Student: The target is the head decoration protein: MPVIATDHQRLSNWLKYEYDPASGVTREVKPKTWLDPAVKETGSVLDADGKLVTKATAANAAYILIDCEHRAAADQFTQVLLLASGFAKIADEGVIFADDVEAADKTAAFEELAKKNIFAVHQV

The starting minibinder is: DELEELEDVLDILAERFPPMSPEQRRMLRAVLQHLQRQLQRLEQQGHHSPHNRRQIRRIKRIIRQLRRMLQ

The two are predicted to dock like this:
């Protein structure tokens, strides 16, 4: 029996607009080993080393995790898929930071992402 | 509406980055080329529907904005 209903893609809770997603211009793929294994959730804001952005690393925000189990080949999910550039709009309250991140740290992280045309907006 | 979203991000970019980076400029040129191709397709379909005519006008407006930003 087919599944009649599925959970909503959590991606849409934080990724509000992405220019030409079929082209892949906004996305990067990296090996799963690059990503901190503790990070699983779509919308996690990452530094260049694949670690969740903390208060100390807010100015180094570089990516947002789309999928931590991205398909590399048929039945092989050994890669991660990242939002790496724009144009994109992200929900400022829908993305995930480490627990020590405060409002000013979020502002710093969003300023770094804006340099890559990823714009945080207040949109639910 | 994707054209409305595109206009919004262009407005954000223009407000926040009066001198654009080379990467930002490359992105605008790519968008411009994409919209020019889309406009060509719509104009080849003709002006049969009010929807098509509205889309042509909107795309021309965005192209003009892009050209201004790239100057």
């Amino acid at each position: 029996m087919p599944v009649i209903a599925t959970d909503h893609q959590r991606l849409s809770n934080w990724l509000k607009y992405e220019y030409d997603p079929a082209s892949g211009v906004t996305r990067e793929v990296k090996p799963k080993t690059w990503l901190d294994p503790a990070v699983k959730e779509t919308g996690s804001v990452l530094d260049a080393d694949g670690k969740l952005v903390t208060k100390a690393t807010a100015a180094n925000a570089a990516y947002i995790l789309i999928d931590c189990e991205h398909r590399a080949a048929a039945d092989q999910f050994t890669q991660v898929l990242l939002l790496a550039s724009g144009f994109a709009k992200i929900a400022d309250e829908g993305v995930i930071f480490a627990d020590d991140v405060e409002a000013a740290d979020k502002t710093a992280a969003f300023e770094e992402l804006a340099k890559k045309n990823i714009f945080a907006v207040h949109q639910v | 509406d994707e054209l409305e979203e595109l206009e919004d991000v262009l407005d954000i970019l223009a407000e926040r980055f009066p001198p654009m980076s080379p990467e930002q400029r490359r992105m605008l040129r790519a968008v411009l080329q994409h919209l020019q191709r889309q406009l060509q397709r719509l104009e080849q379909q003709g002006h049969h529907s009010p929807h098509n005519r509205r889309q042509i006008r909107r795309i021309k407006r965005i192209i003009r904005q892009l050209r201004r930003m790239l100057q």

All structures and binding outcomes here are predictions, with no measurements behind them.

The first variant combines E5→H, D8→E and M27→L. Binder E5 and D8 form salt bridges with target K89, E5 also touches target Y17, and M27 rests on target Y19 and F87. What happens?

Tutor: It ranks worse, so the starting design remains the parent. E8 keeps its salt bridge, H5 hydrogen-bonds to K89 instead, and L27 meets target F87 and N117. Losing a charge pair may hurt, but the three changes aren't separated here.

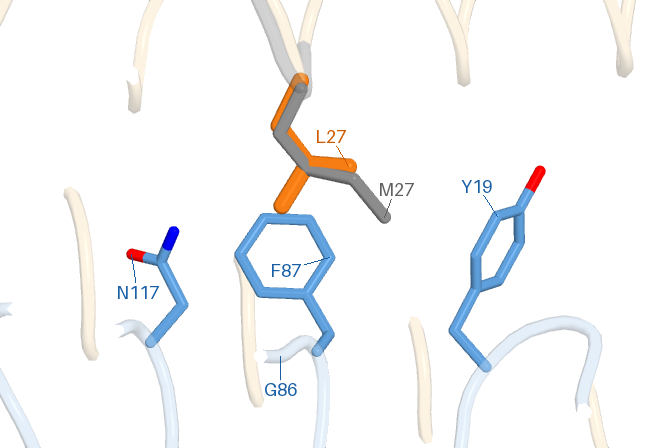
M27→L near target Y19, F87 and N117, with the old side chain gray, the new one orange and target residues blue. Throughout, dashed lines are the polar contacts of just the one model drawn; the text counts only contacts that most of the models share.

Student: What about M27→R alone, at that spot beside target Y19 and F87?

Tutor: Predicted binding is weaker. R27 touches target V25 and F87 and hydrogen-bonds to the backbone of target G86, which may not repay the cost of partly burying a charge.

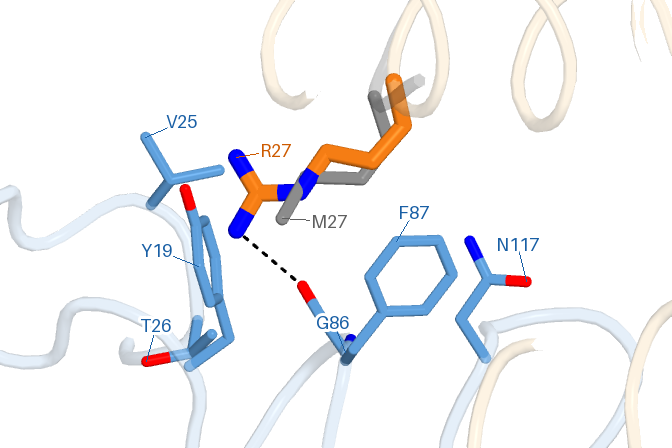
M27→R with target Y19, V25, G86 and F87.

Student: L35, on the binder's second helix, has no lasting target contact. How does L35→E fare?

Tutor: It ranks better and becomes the parent. E35 hydrogen-bonds to target Y19, so an idle position apparently gains a useful polar partner.

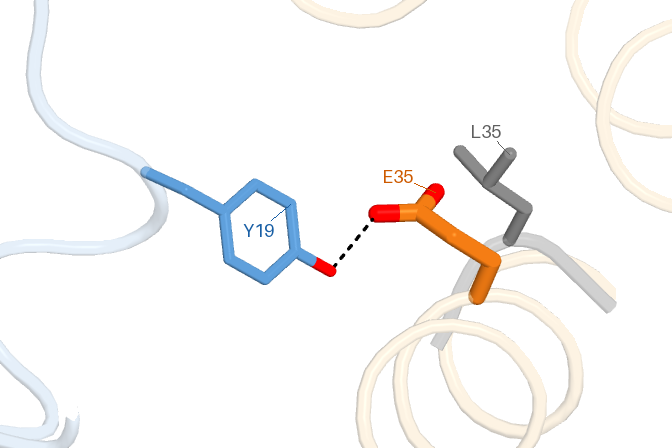
L35→E beside target Y19.

Student: Next come V9→L, I12→V and Q33→R. On the first helix, V9 sits among target Y17, F87, K89 and F119, and I12 touches F119. Binder Q33 has no regular target partner.

Tutor: Predicted affinity decreases sharply. L9 and V12 keep the same neighbours and R33 stays unengaged, but binder D8 loses its salt bridge to K89. The larger leucine may crowd its site, though this variant doesn't isolate it.

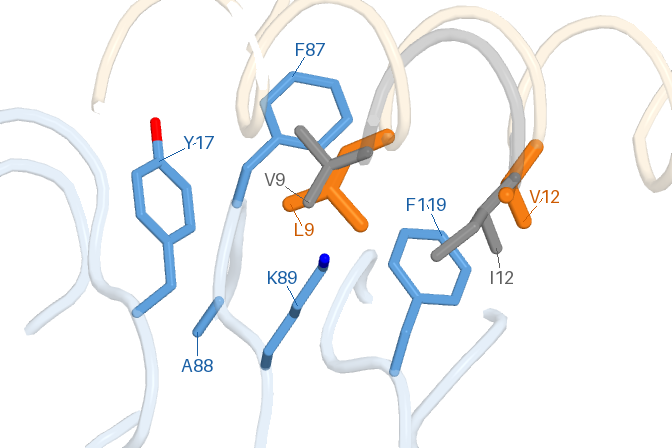
V9→L and I12→V against target Y17, F87, K89 and F119.

Student: Binder Q24, in the second helix, hydrogen-bonds to target N117. What does Q24→T do?

Tutor: It is predicted to be deleterious. T24 keeps that bond, but binder L10 loses target F87 and binder F17 loses target K115. Perhaps the binder shifts to let the shorter side chain reach.

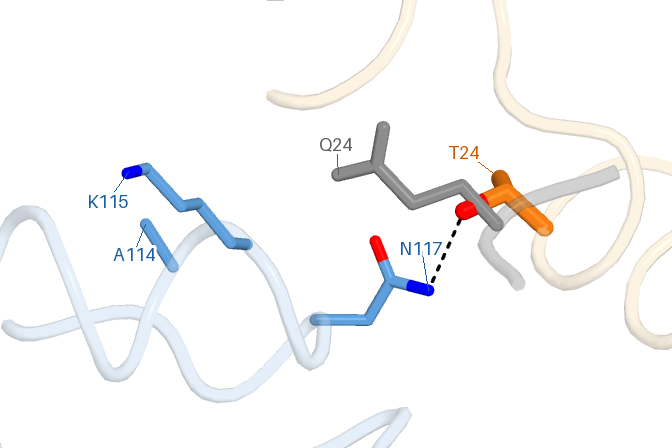
Q24→T near target K115 and N117.

Student: In this parent, M27 lies against target G86 and F87. What about M27→L by itself?

Tutor: Predicted affinity increases, and L27 is carried forward. It keeps both contacts and adds target N117. Leucine is hydrophobic and less flexible than methionine, which may suit this patch. The first variant's setback therefore probably reflects its other changes or its different parent.

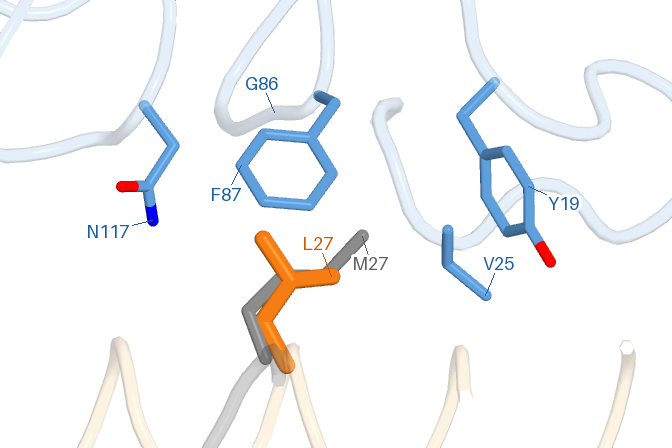
M27→L with target G86, F87 and N117.

Student: One turn along, V31 touches target Y19 and F87. And V31→M?

Tutor: That ranks far worse. The binder can't be placed reliably, so there are no new contacts to interpret. Methionine may be too long for the space by those rings.

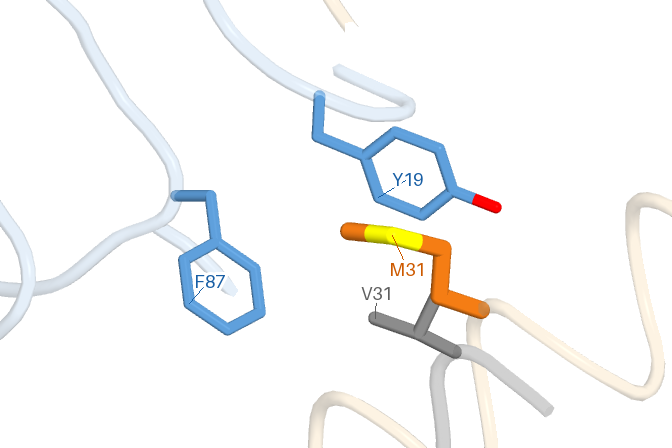
V31→M beside target Y19 and F87.

Student: Now E5→Q, H34→I and Q38→K. E5 touches target Y17 and pairs with target K89. H34 contacts target Y19 and D20, hydrogen-bonding to the latter, while Q38 makes no stable contact.

Tutor: Predicted binding is stronger, and all three join the parent. Q5 stays on Y17 and hydrogen-bonds to K89, I34 lies on Y19, and K38 forms a salt bridge with D20. Giving the ring a hydrophobic partner and the acid a positive one plausibly helps, but no single change can take the credit.

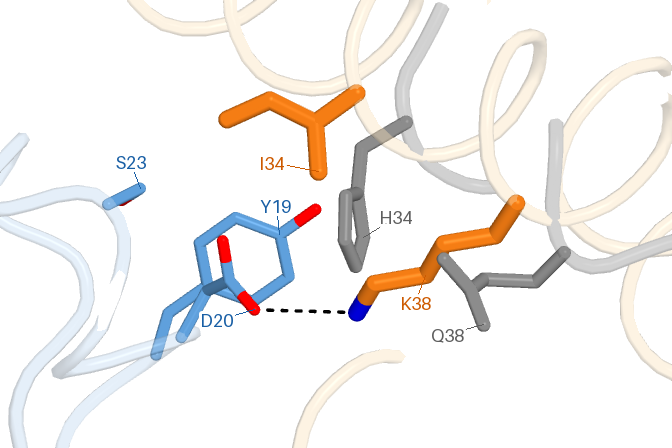
H34→I and Q38→K near target Y19 and D20.

Student: What if I12→V comes alone, shortening the side chain on target F119?

Tutor: It is predicted to be neutral, and the parent keeps I12. Valine still reaches F119, so the extra carbon seems dispensable.

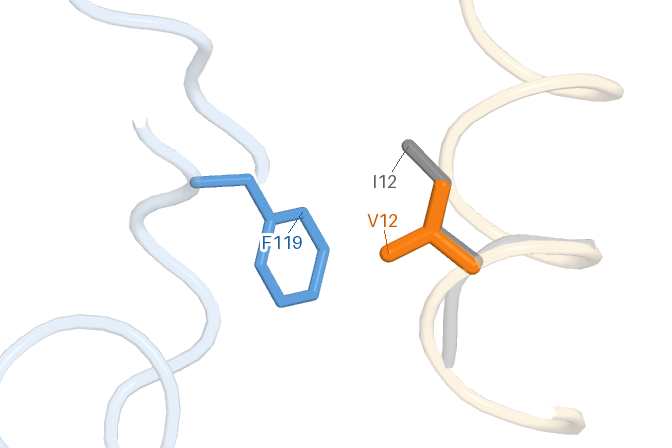
I12→V against target F119.

Student: Binder E23, early in the second helix, doesn't consistently meet the target. How about E23→R?

Tutor: It ranks about the same and isn't kept. R23 lies against target K116, where repulsion between positive charges may cancel the added packing.

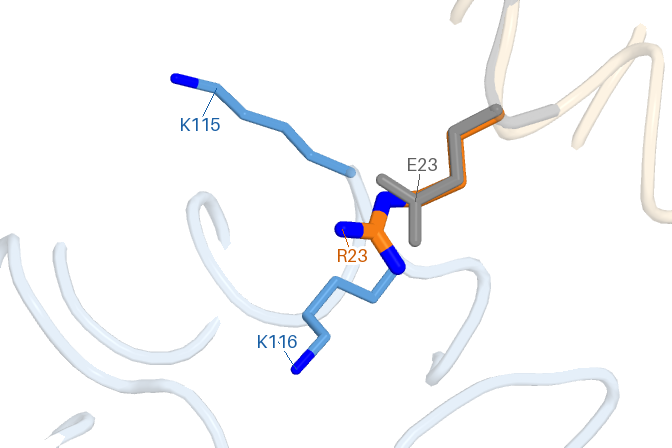
E23→R near target K115 and K116.

Student: And E2→P, where the binder's glutamate only grazes target Y17 and E18?

Tutor: Predicted affinity is essentially unchanged, so E2 stays. P2 just brushes Y17. Proline is often tolerated at the start of a helix, and this position seems peripheral.

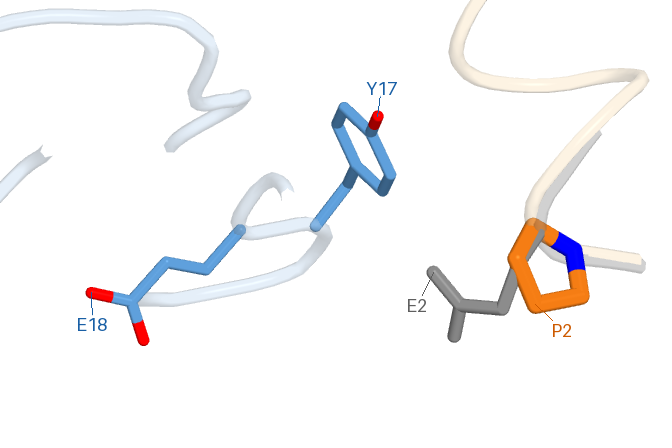
E2→P beside target Y17 and E18.

Student: What does V9→L do on its own, amid target Y17, F87, K89 and F119?

Tutor: Predicted binding is much weaker. L9 has the same four neighbours, and binder F17 even gains F119, so the contacts don't explain it. A tight fit around valine is a reasonable inference, and this change could account for the earlier drop alongside I12→V and Q33→R.

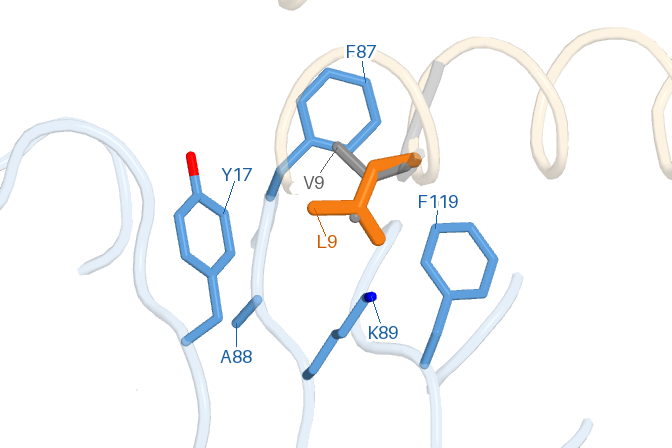
V9→L among target Y17, F87, K89 and F119.

Student: Consider V9→R, L13→K and F17→M. V9 occupies that same site, L13 touches target F87, and the binder's loop residue F17 rests on target A114 and K115.

Tutor: The variant ranks far worse. The binder sits differently, with R9 and K13 lacking stable contacts and M17 meeting target K89, F119 and V121. Two new charges on a hydrophobic face probably disfavor the original arrangement, though the individual effects are unresolved.

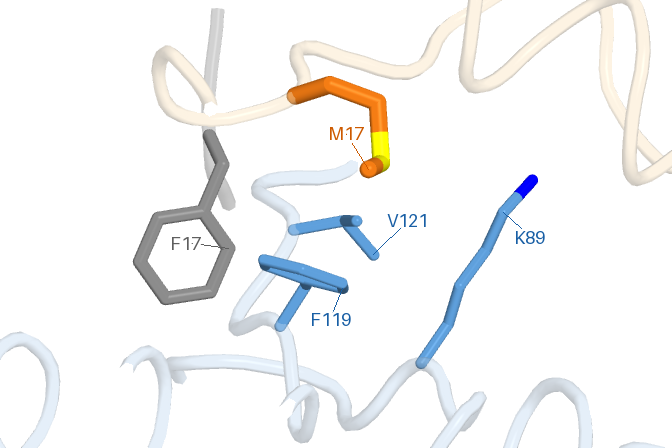
F17→M near target K89, F119 and V121, with the old binder overlaid on the new pose.

Student: How about I12→V, R16→Q and K60→R? I12 touches target F119, R16 skims target A114 and F119, and K60, on the third helix, has no persistent contact.

Tutor: Together they are predicted to be deleterious. V12 retains F119, while neither Q16 nor R60 engages the target. Since I12→V alone is neutral, suspicion falls on the other two changes or the combination.

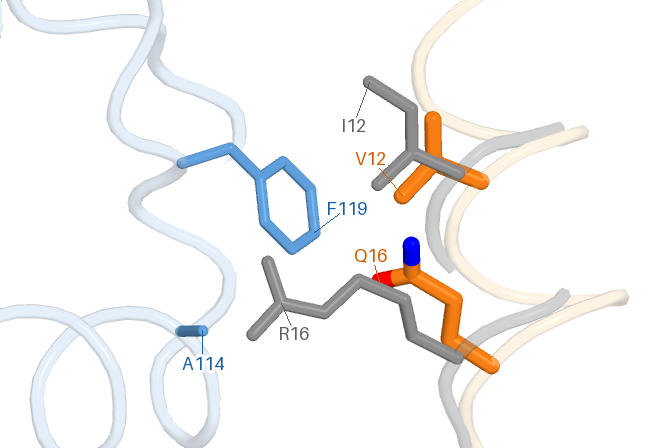
I12→V and R16→Q with target A114 and F119.

Student: V9→I keeps valine's branching at the site lined by target Y17, F87, K89 and F119. What follows?

Tutor: A large decrease in predicted affinity. I9 keeps those neighbours, while binder F17 trades target K115 for F119. Even one extra carbon may be enough to displace the helix.

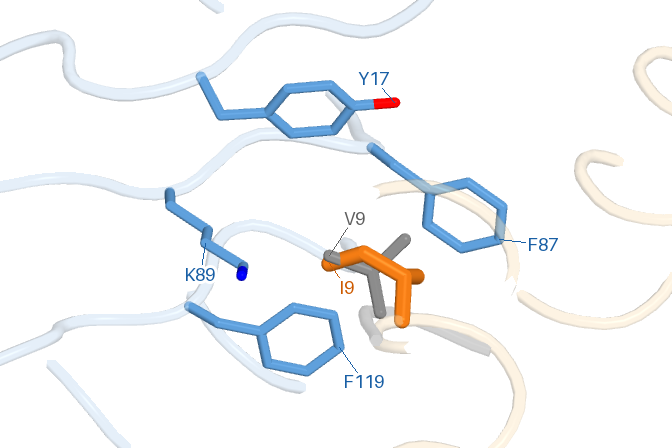
V9→I among target Y17, F87, K89 and F119.

Student: Binder L6, in the first helix, leans on target Y19. What about L6→Y?

Tutor: It ranks far worse. Y6 still touches Y19, so the contacts offer no clear cause. The bulkier, more polar ring may fit poorly.

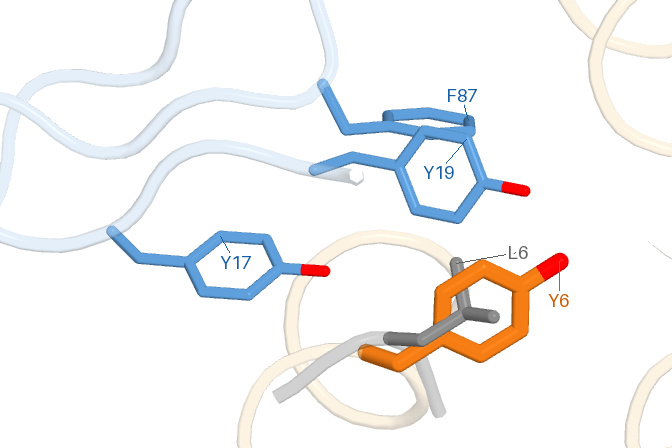
L6→Y near target Y17, Y19 and F87.

Student: Another variant joins V9→L, E23→R and I63→M. Of the old residues, only V9 steadily touches the target, at Y17, F87, K89 and F119.

Tutor: Predicted binding weakens. L9 keeps its neighbours, R23 approaches the like-charged target K116, M63 remains unengaged, and binder F17 gains F119. V9→L is the likely cause, though it is unclear why the loss is smaller than with that change alone.

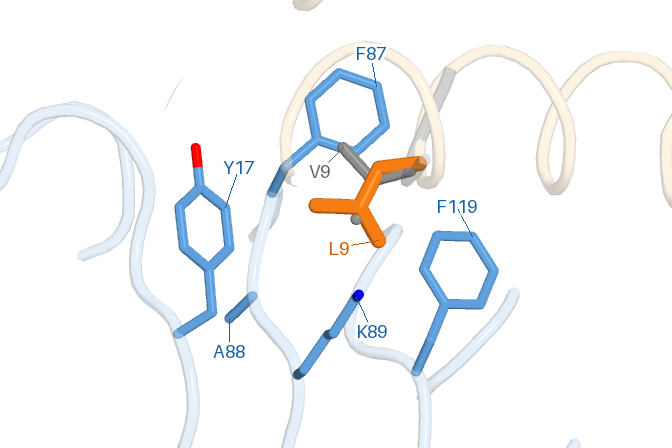
V9→L surrounded by target Y17, F87, K89 and F119.

Student: Binder D8 lies against target K89 and forms a salt bridge with it. Does D8→N matter?

Tutor: It is predicted to be neutral, and D8 is retained. N8 hydrogen-bonds to K89, suggesting that an uncharged polar partner suffices.

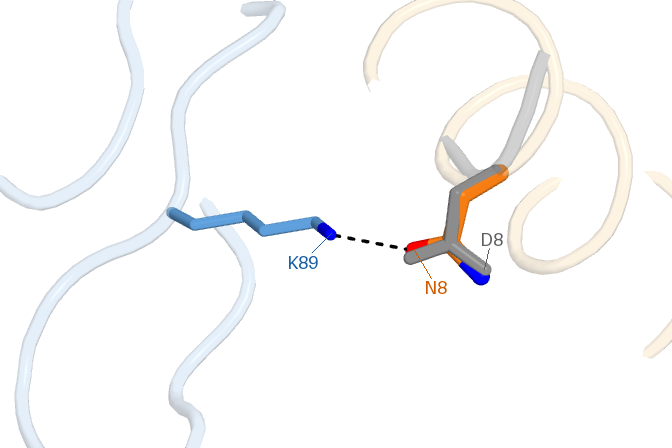
D8→N beside target K89.

Student: What about Q5→L, L10→W and I34→Y? Q5 touches target Y17 and hydrogen-bonds to target K89, L10 meets target F87, and I34 meets target Y19.

Tutor: The combination is predicted to be strongly deleterious. No dependable bound arrangement emerges. Leucine's side chain cannot make Q5's hydrogen bond, and two large rings may crowd the interface, but the blame can't be apportioned.

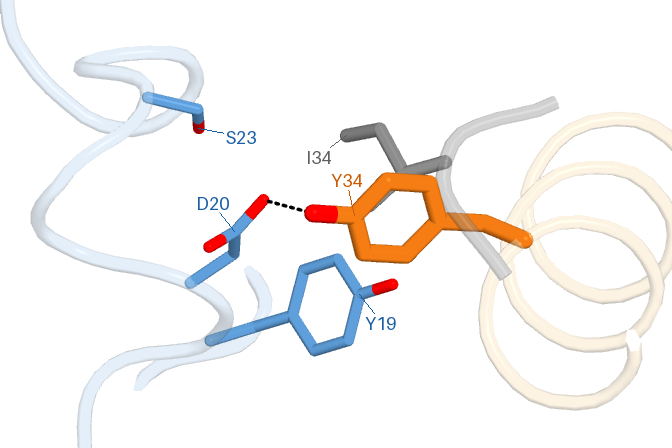
I34→Y near target Y19, D20 and S23.

Student: Which design comes out best overall?

Tutor: The one carrying E5→Q, M27→L, H34→I, L35→E and Q38→K. It ranks far better than the start, and its interface is modelled with confidence.

Its sequence is: DELEQLEDVLDILAERFPPMSPEQRRLLRAVLQIEQRKLQRLEQQGHHSPHNRRQIRRIKRIIRQLRRMLQ

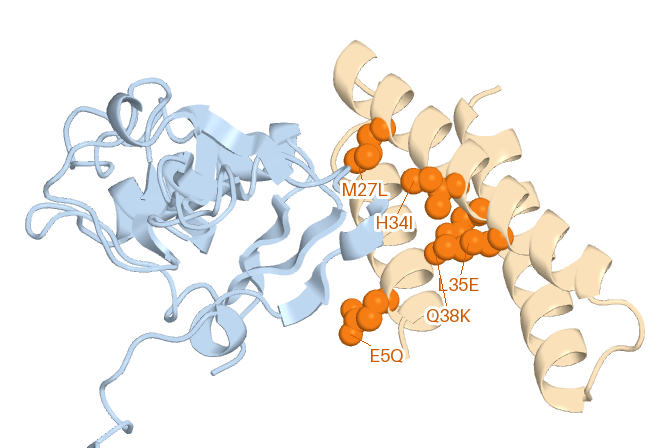
The final complex, with the target pale blue, the binder pale orange and side chains that differ from the start as orange spheres.

Student: So what does this target want from a binder?

Tutor: The predictions favor closely fitted aliphatic side chains over target Y17, Y19, F87 and F119. Binder V9 is central, with L6, L10, L13, L27, L28, V31 and I34 extending the surface. Position 12 accepts isoleucine or valine, and binder F17 covers target A114 and K115.

Around that core, they favor polar partners: binder Q5 and either D8 or N8 for target K89, Q24 for target N117, E35 for target Y19, and K38 for target D20. Q5, I34 and K38 are supported only as a group.

They argue against enlarging binder positions 6, 9 or 31, shortening Q24 to threonine, or putting positive charges into the hydrophobic face over target F87.